The binder, an antibody Fv, covers a surface of strands, loops and short helical stretches on an HPr domain-containing protein from Lachnospiraceae. All structures and effects on binding here are computed estimates, untested by experiment.

Target: MGVKVLLDSVEKVRDFIDITRSAPYDIDLISGRNTYLDAKSLLGVLSCDCRKPLLLDVHAELEERAEFMSRIEKYVVA

Starting Fv: VH: QVQLQQSGAELMKPGASVKISCKATGYTFTNYKMAWVKQRPGHGLEWIGEIFPRDGYINYNEKFKGKATFTADTSSNTAYMQLSSLTSEDSAVYYCARRSRSSLALAYWGQGTTLTVSS VL: DIQMTQTTSSLSASLGDRVTISCRASQDVFYSLNWYQQKPDGTVKLLIYYAKDLQSGVPSRFSGSGSGTDYSLTISNLEQEDIATYFCQQTELIPRTFGGGTKLEIK

Folding the sequences together gives this model.
């Protein structure tokens, strides 16, 4: 739950959305203190300040979450 | 099986408030977002907003801020929508609907609650 | 807000016909487009999500197509149970707006 991703270009957002839309579970990105963005919505994600990391909230069981995390590993930051 | 059971029809006076309930069964209530939708005769469907019962986070349609208030009671698996300062424009059928697991679509709908506001 | 327009408010067709219902968005919704069926008794079902994906339990005679701002629902081989009003909805932005609906009647 404490994983952050950096999506600091339109190309990265588009590629990330392709991954999230294929997932059979809900995924939120949390911007700033308490703004929930749906990670499957391209325009929604682009509306945030993408130069800053976003908190990733994957609504899936451990095995599915682990598989998802492996697909998005290149976006993960500390 | 997923089921959303809404409270019964309401007849209200202008200026009053009403609270519509949506009891969820057949799934883990805290795992899915719940939307509310308004349907006026001849006007189609309007998305009012949604609540995430896990933590109470709410997205409102700006048009309905100040009119609608969402709550969720995780002990009874029931979502609520309160409508305040009722006018004749609030006369409609109101639905609760649960988000799909895999998309932003509304996969399961309640039976609807008819609200009539008469002067 | 993204406006969703279904210019045809009602259609009449015969059993066995193929019908196409159109939906237009005021801006690109990037396939974030759903279709719902509302029966005369008020019950609502999800038919199609992400423009083209068939919801579980929905007959394969329903299909979705389109991209950008223009989307369609096609119903092939119409059956009596298809008497309903059909709504599109975009979910790319909040608020998640619906089209005005298209009422389908069987002759």
């Amino acid at each position: 739950m404490g994983v952050k991703v950096l999506l600091d270009s339109v190309e990265k957002v588009r590629d990330f959305i392709d991954i999230t839309r294929s997932a059979p579970y809900d995924i939120d990105l949390i911007s700033g203190r308490n703004t929930y963005l749906d990670a499957k919505s391209l325009l929604g994600v682009l509306s945030c300040d993408c130069r800053k990391p976003l908190l990733l909230d994957v609504h899936a069981e451990l095995e599915e979450r682990a598989e998802f995390m492996s697909r998005i590993e290149k976006y993960v930051v500390a | 099986q997923v089921q959303l059971q809404q409270s019964g029809a309401e007849l209200m006076k202008p200026g009053a408030s009403v609270k519509i309930s949506c009891k969820a069964t057949g799934y883990t209530f805290t795992n899915y977002k719940m939307a509310w939708v308004k349907q006026r005769p001849g006007h189609g469907l309007e998305w009012i907003g949604e609540i995430f019962p896990r933590d109470g986070y709410i997205n409102y349609n700006e048009k309905f801020k100040g009119k609608a208030t969402f709550t969720a009671d995780t002990s009874s698996n029931t979502a609520y929508m309160q409508l305040s300062s009722l006018t004749s424009e609030d006369s409609a059928v109101y639905y609760c609907a649960r988000r799909s697991r895999s998309s932003l679509a509304l996969a399961y709908w309640g039976q609807g609650t008819t609200l009539t506001v008469s002067s | 807000d993204i406006q969703m327009t279904q210019t045809t408010s009602s259609l009449s067709a015969s059993l066995g016909d193929r019908v196409t219902i159109s939906c237009r968005a005021s801006q690109d919704v990037f396939y974030s487009l759903n279709w719902y069926q509302q029966k005369p008794d008020g019950t609502v079902k999800l038919l199609i999500y992400y423009a083209k994906d068939l919801q579980s339990g929905v007959p394969s005679r329903f299909s979705g197509s389109g991209s950008g701002t223009d989307y369609s629902l096609t119903i092939s081989n119409l059956e009596q149970e298809d008497i309903a009003t059909y709504f599109c909805q975009q979910t790319e932005l909040i608020p998640r707006t619906f089209g005005g609906g298209t009422k389908l009647e069987i002759k």

Numbering is sequential along each chain. At the start, the heavy chain faces the target's acidic D26, D28, D38 and D57, along with Y36 and H59. The light chain covers target R21, S41, L42 and L43.

## Variant 1

Heavy-chain D55→R + heavy-chain S100→Q + light-chain R96→Y is predicted to boost binding. In CDR-H2, position 55 trades a hydrogen bond to target Y36 for a salt bridge with target D57 and packing against H59, a plausible fit for a cation on this acidic surface. Heavy-chain Y57 gains contacts with target D28 and D57, and heavy-chain N59 bonds to the target Y36 backbone. The new Q100 and Y96 only graze the target, but credit cannot be divided. All three substitutions enter the incumbent, the best design so far.

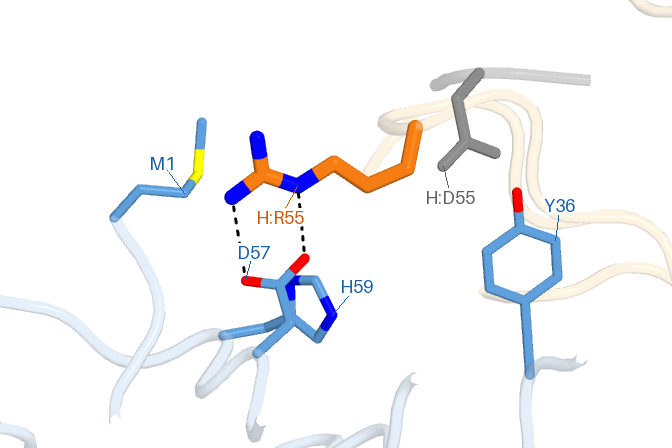
Heavy-chain D55→R near target Y36, D57 and H59, with the old side chain gray, the new one orange and target residues blue. Dashes in these pictures mark polar contacts in a single prediction; only those that persist from model to model count as bonds in the text.

## Variant 2

For heavy-chain Y57→N, the predicted effect is strongly negative. The tyrosine lies against target D28 and Y36 and hydrogen-bonds to target D57. With asparagine, the complex cannot be modeled reliably, so any new contacts are unknown. The shorter side chain probably cannot span the same residues.

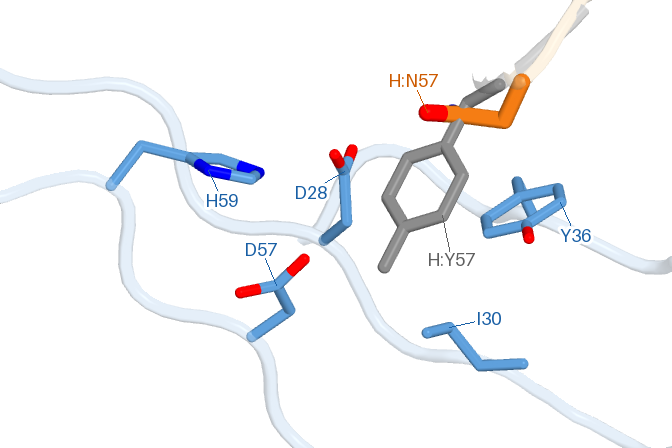
Heavy-chain Y57→N with target D28, I30, Y36, D57 and H59.

## Variant 3

Heavy-chain Y57→F + heavy-chain Q100→R + light-chain T91→A is predicted to diminish binding sharply. Phenylalanine packs against target I30, N34 and Y36 but has no hydroxyl for target D57. Heavy-chain K33 and E50 pick up target Y36, while K33 loses its salt bridge with D38. Positions 100 and 91 make little or no contact either way. The missing hydroxyl is a likely contributor, though it is not isolated here.

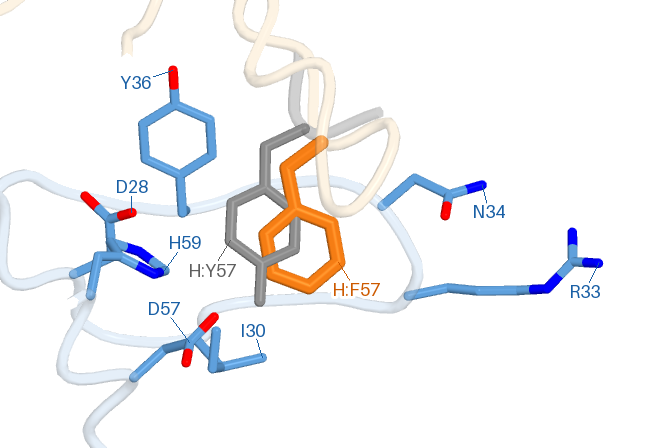
Heavy-chain Y57→F among target D28, I30, N34, Y36, D57 and H59.

## Variant 4

With heavy-chain F52→W + heavy-chain R101→Y, predicted binding falls steeply. In the incumbent, F52 rests on target H59, while R101 in CDR-H3 lies against target Y25 and bonds through its backbone to K40. The variant has no dependable placement. Added bulk or the lost positive charge could be responsible.

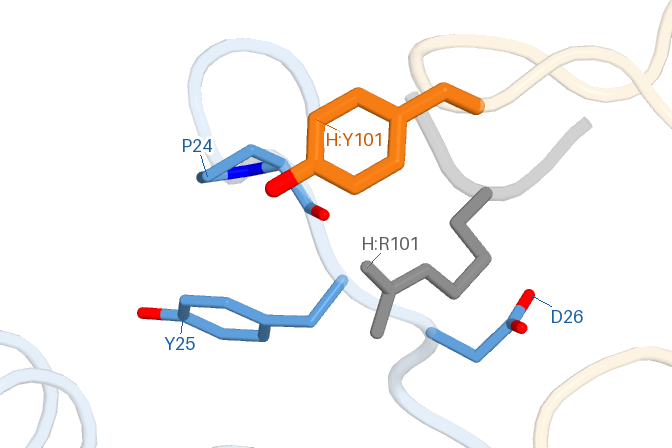
Heavy-chain R101→Y near target P24, Y25 and D26, with the variant laid onto the earlier design's pose.

## Variant 5

Heavy-chain F52→Y has a negative predicted effect. The ring still packs against target H59 and now hydrogen-bonds to it, and light-chain Y50 gains contact with target R21. These gains do not explain the decline; burying a hydroxyl may cost more than its bond returns.

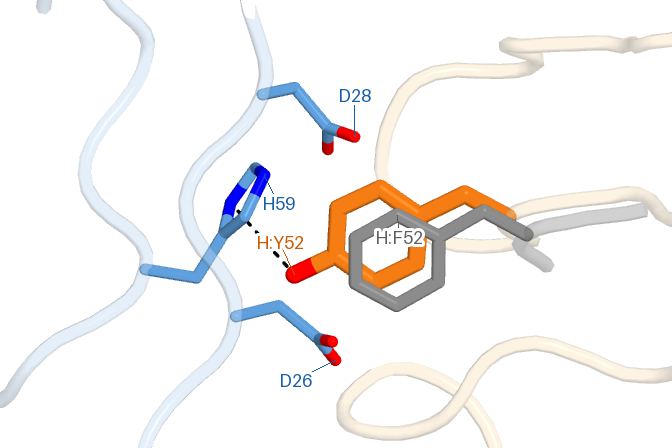
Heavy-chain F52→Y beside target D26, D28 and H59.

## Variant 6

Heavy-chain S102→E is predicted to diminish binding. Both residues merely brush target R21, A23, P24 and K40, so the contacts offer no explanation. Glutamate forms no salt bridge with the basic residues, and its charge may suit the wider acidic surface poorly.

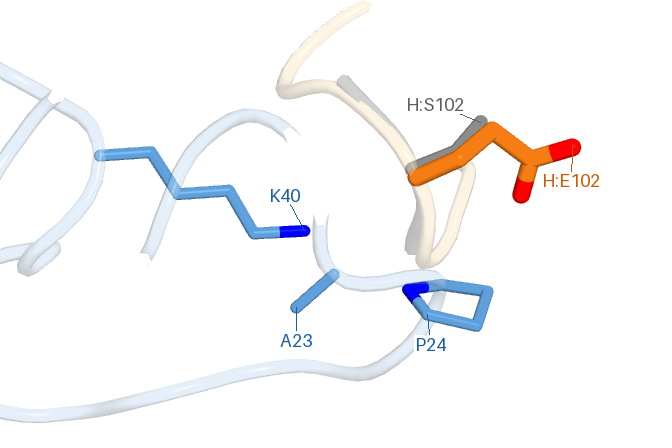
Heavy-chain S102→E near target A23, P24 and K40.

## Variant 7

The predicted effect of heavy-chain Y57→V is strongly negative. Valine keeps the packing on target Y36 but loses target D28 and the hydrogen bond to D57. Together with asparagine and phenylalanine, this suggests that the site needs both a ring's reach and a polar tip.

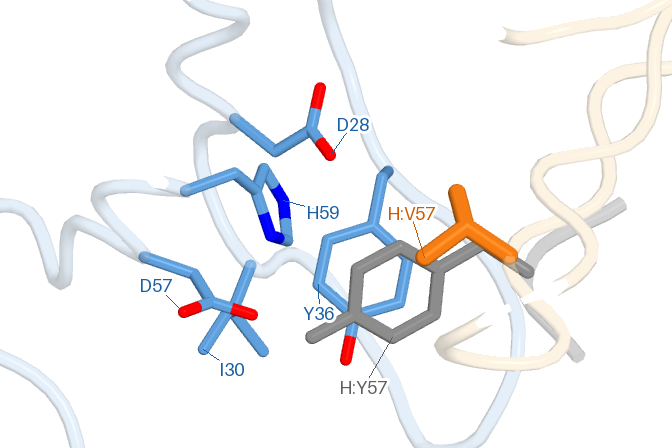
Heavy-chain Y57→V with target D28, I30, Y36, D57 and H59.

## Variant 8

For heavy-chain R54→G, the predicted effect is positive. The arginine only skims target H59, and glycine makes no lasting contact. However, neighboring heavy-chain R55 gains a hydrogen bond to H59, and light-chain Y50 packs against target R21. Glycine may give CDR-H2 the room or flexibility to seat R55. It joins the incumbent.

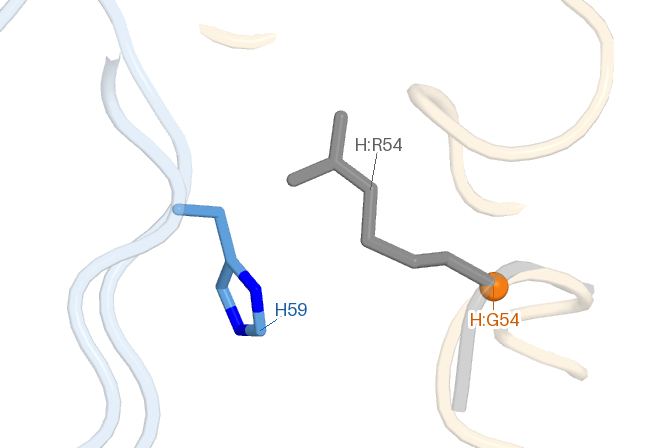
Heavy-chain R54→G near target H59.

## Variant 9

Heavy-chain A107→D is predicted to diminish binding. Neither residue holds a contact with the target, leaving the cause unclear. A change in CDR-H3 shape or longer-range repulsion is possible.

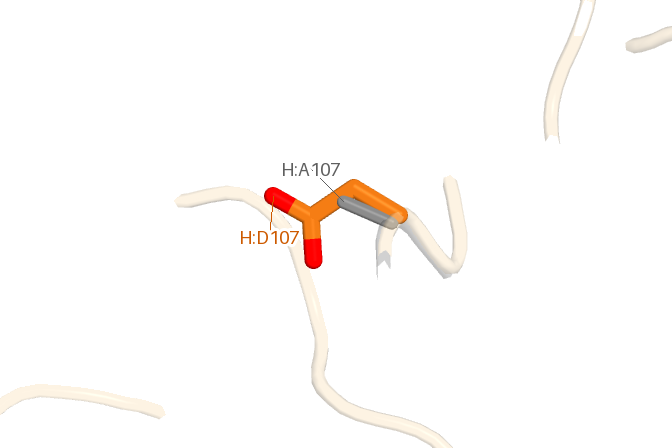
Heavy-chain A107→D, with no target residue close enough to draw.

## Variant 10

Heavy-chain N31→S + heavy-chain G54→R gives a negative predicted effect. Position 31 grazes target D26 either way, and the restored arginine finds no stable partner. Heavy-chain Y57 gains packing on target D57, but heavy-chain R55 and R101 lose their hydrogen bonds to target H59. This fits the idea that glycine helps its neighbor, although S31 may contribute.

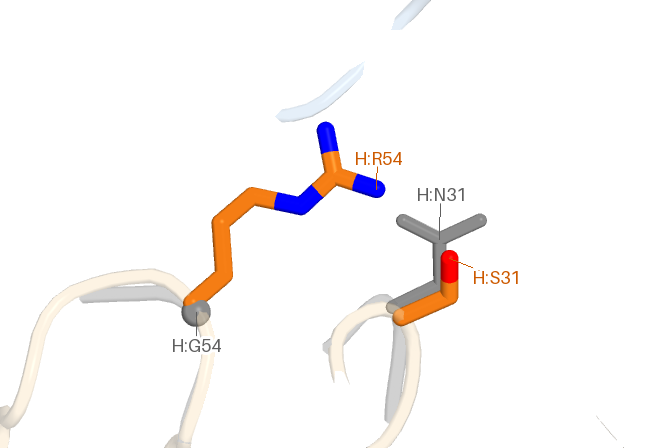
Heavy-chain N31→S + G54→R, with no target residue close enough to draw.

## Variant 11

Heavy-chain F52→W + light-chain Y96→H is predicted to diminish binding greatly. Tryptophan keeps the contact with target H59, while histidine loses the tyrosine's faint contacts with target D38 and S41. Gains elsewhere, at target P24 and S41, do not account for so large a drop. Both variants with W52 fare badly, but neither isolates it.

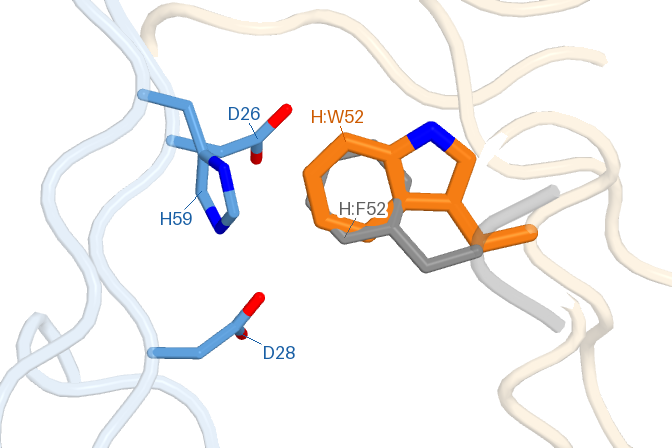
Heavy-chain F52→W beside target D26, D28 and H59.

## Variant 12

For heavy-chain F52→Y + light-chain F30→D, the predicted effect is strongly negative. F30 in CDR-L1 covers target L42 and L43 and bonds through its backbone to R21. The variant's placement is too uncertain to read contacts from. Since Y52 alone costs less, putting a charge against these leucines probably adds to the damage.

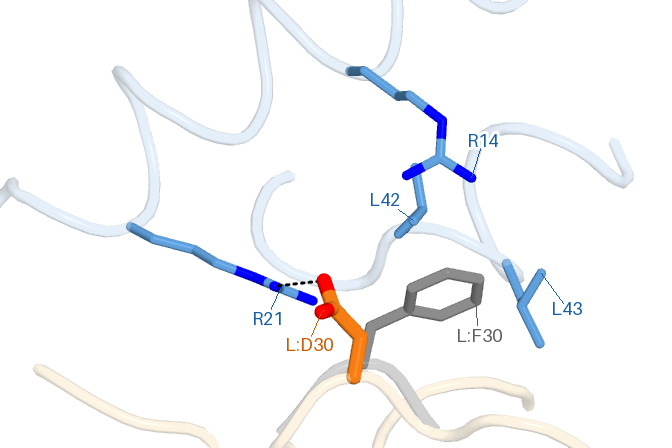
Light-chain F30→D near target R14, R21, L42 and L43.

## Variant 13

Heavy-chain E50→Q + heavy-chain F52→D is predicted to boost binding. Where E50 had no stable contact, glutamine hydrogen-bonds to target D38, as light-chain Y96 now does too. Replacing an acid with a neutral donor plausibly suits that aspartate. Heavy-chain Y57 adds packing on target D57, and light-chain Q27 on L43. D52 gives up the packing on target H59 and sits near the like-charged D28, so it may be tolerated rather than helpful. Neither substitution is tested alone, and both enter the incumbent.

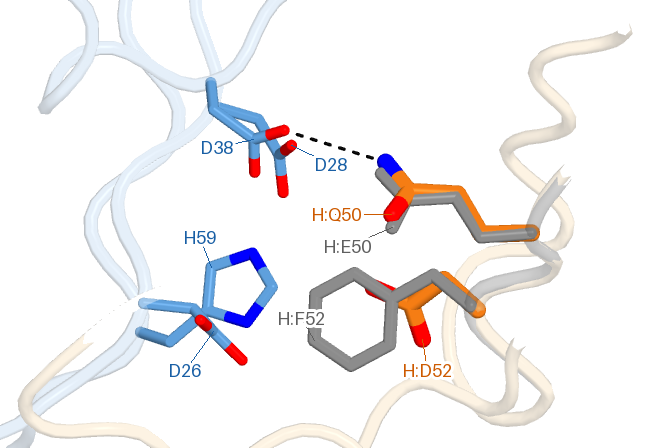
Heavy-chain E50→Q + F52→D near target D26, D28, D38 and H59.

## Variant 14

With light-chain S32→G + light-chain Y96→W, the predicted effect is about neutral. Position 32 stays in marginal contact with target R21. Tryptophan loses the hydrogen bond to target D38, as does heavy-chain Q50, and light-chain Q27 leaves target L43. These contacts may be dispensable, or glycine may offset their loss. The incumbent stays.

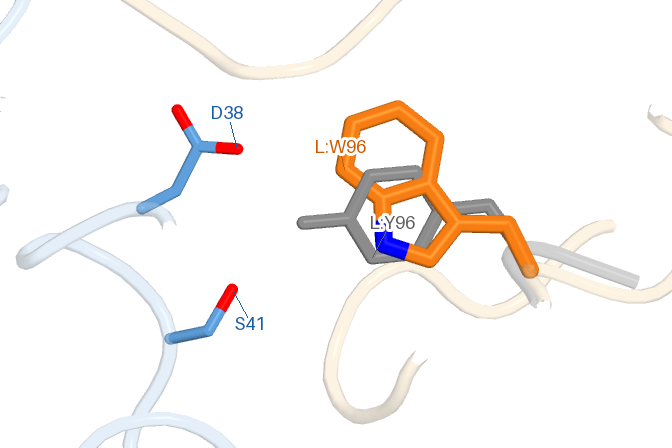
Light-chain Y96→W near target D38 and S41.

## Variant 15

Heavy-chain R101→Y + light-chain Y96→W is predicted to diminish binding sharply. Y101 packs against target P24 and Y25 but loses the hydrogen bonds to K40 and the H59 backbone. Heavy-chain L104 also leaves target K40, and the bonds from Q50 and position 96 to target D38 again disappear. W96 was tolerated alongside G32, so losing R101 is the likelier cause.

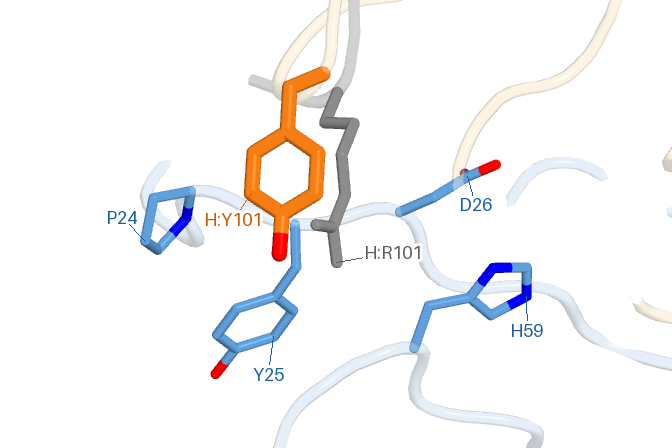
Heavy-chain R101→Y near target P24, Y25, D26 and H59.

## What the target favors

Variant 13 is the best overall, with a confidently modeled interface and far better predicted binding than the start. It carries heavy-chain E50→Q + F52→D + R54→G + D55→R + S100→Q and light-chain R96→Y.

Its sequence: VH: QVQLQQSGAELMKPGASVKISCKATGYTFTNYKMAWVKQRPGHGLEWIGQIDPGRGYINYNEKFKGKATFTADTSSNTAYMQLSSLTSEDSAVYYCARRQRSSLALAYWGQGTTLTVSS VL: DIQMTQTTSSLSASLGDRVTISCRASQDVFYSLNWYQQKPDGTVKLLIYYAKDLQSGVPSRFSGSGSGTDYSLTISNLEQEDIATYFCQQTELIPYTFGGGTKLEIK

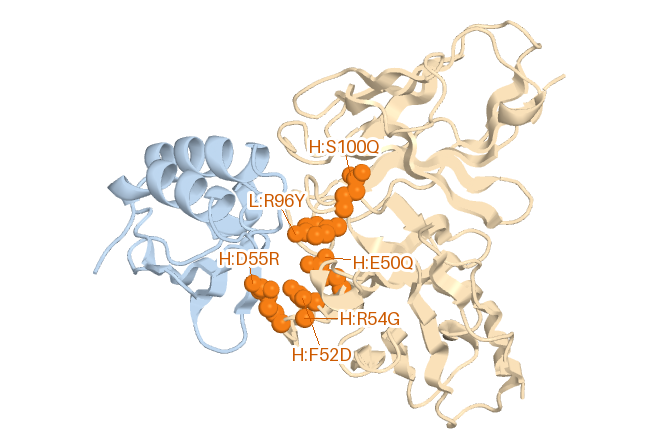
The final complex, with the target pale blue, the binder pale orange and side chains that differ from the start as orange spheres.

The predictions favor cations and hydrogen-bond donors placed against the target's aspartates. Heavy-chain K33 pairs with target D28 and D38, R99 with D26 and D38, and R55 with D57. Heavy-chain Q50 and light-chain Y96 also bond to D38, though those bonds appear less essential. The best-supported preferences are on the heavy chain: tyrosine at 57, glycine over arginine at 54 and, less directly, arginine at 101.

Target L42 and L43 appear to want nonpolar cover, supplied by light-chain F30 with L93 on L43, while light-chain E92 bonds to their backbone. Of the contacts named here, those of K33, R99, E92 and L93 are untested by substitution.

The predictions disfavor replacing heavy-chain Y57, enlarging the ring at heavy-chain 52, and placing acids at heavy-chain 102 or 107 or, probably, light-chain 30. An added hydrogen bond does not by itself ensure better predicted binding.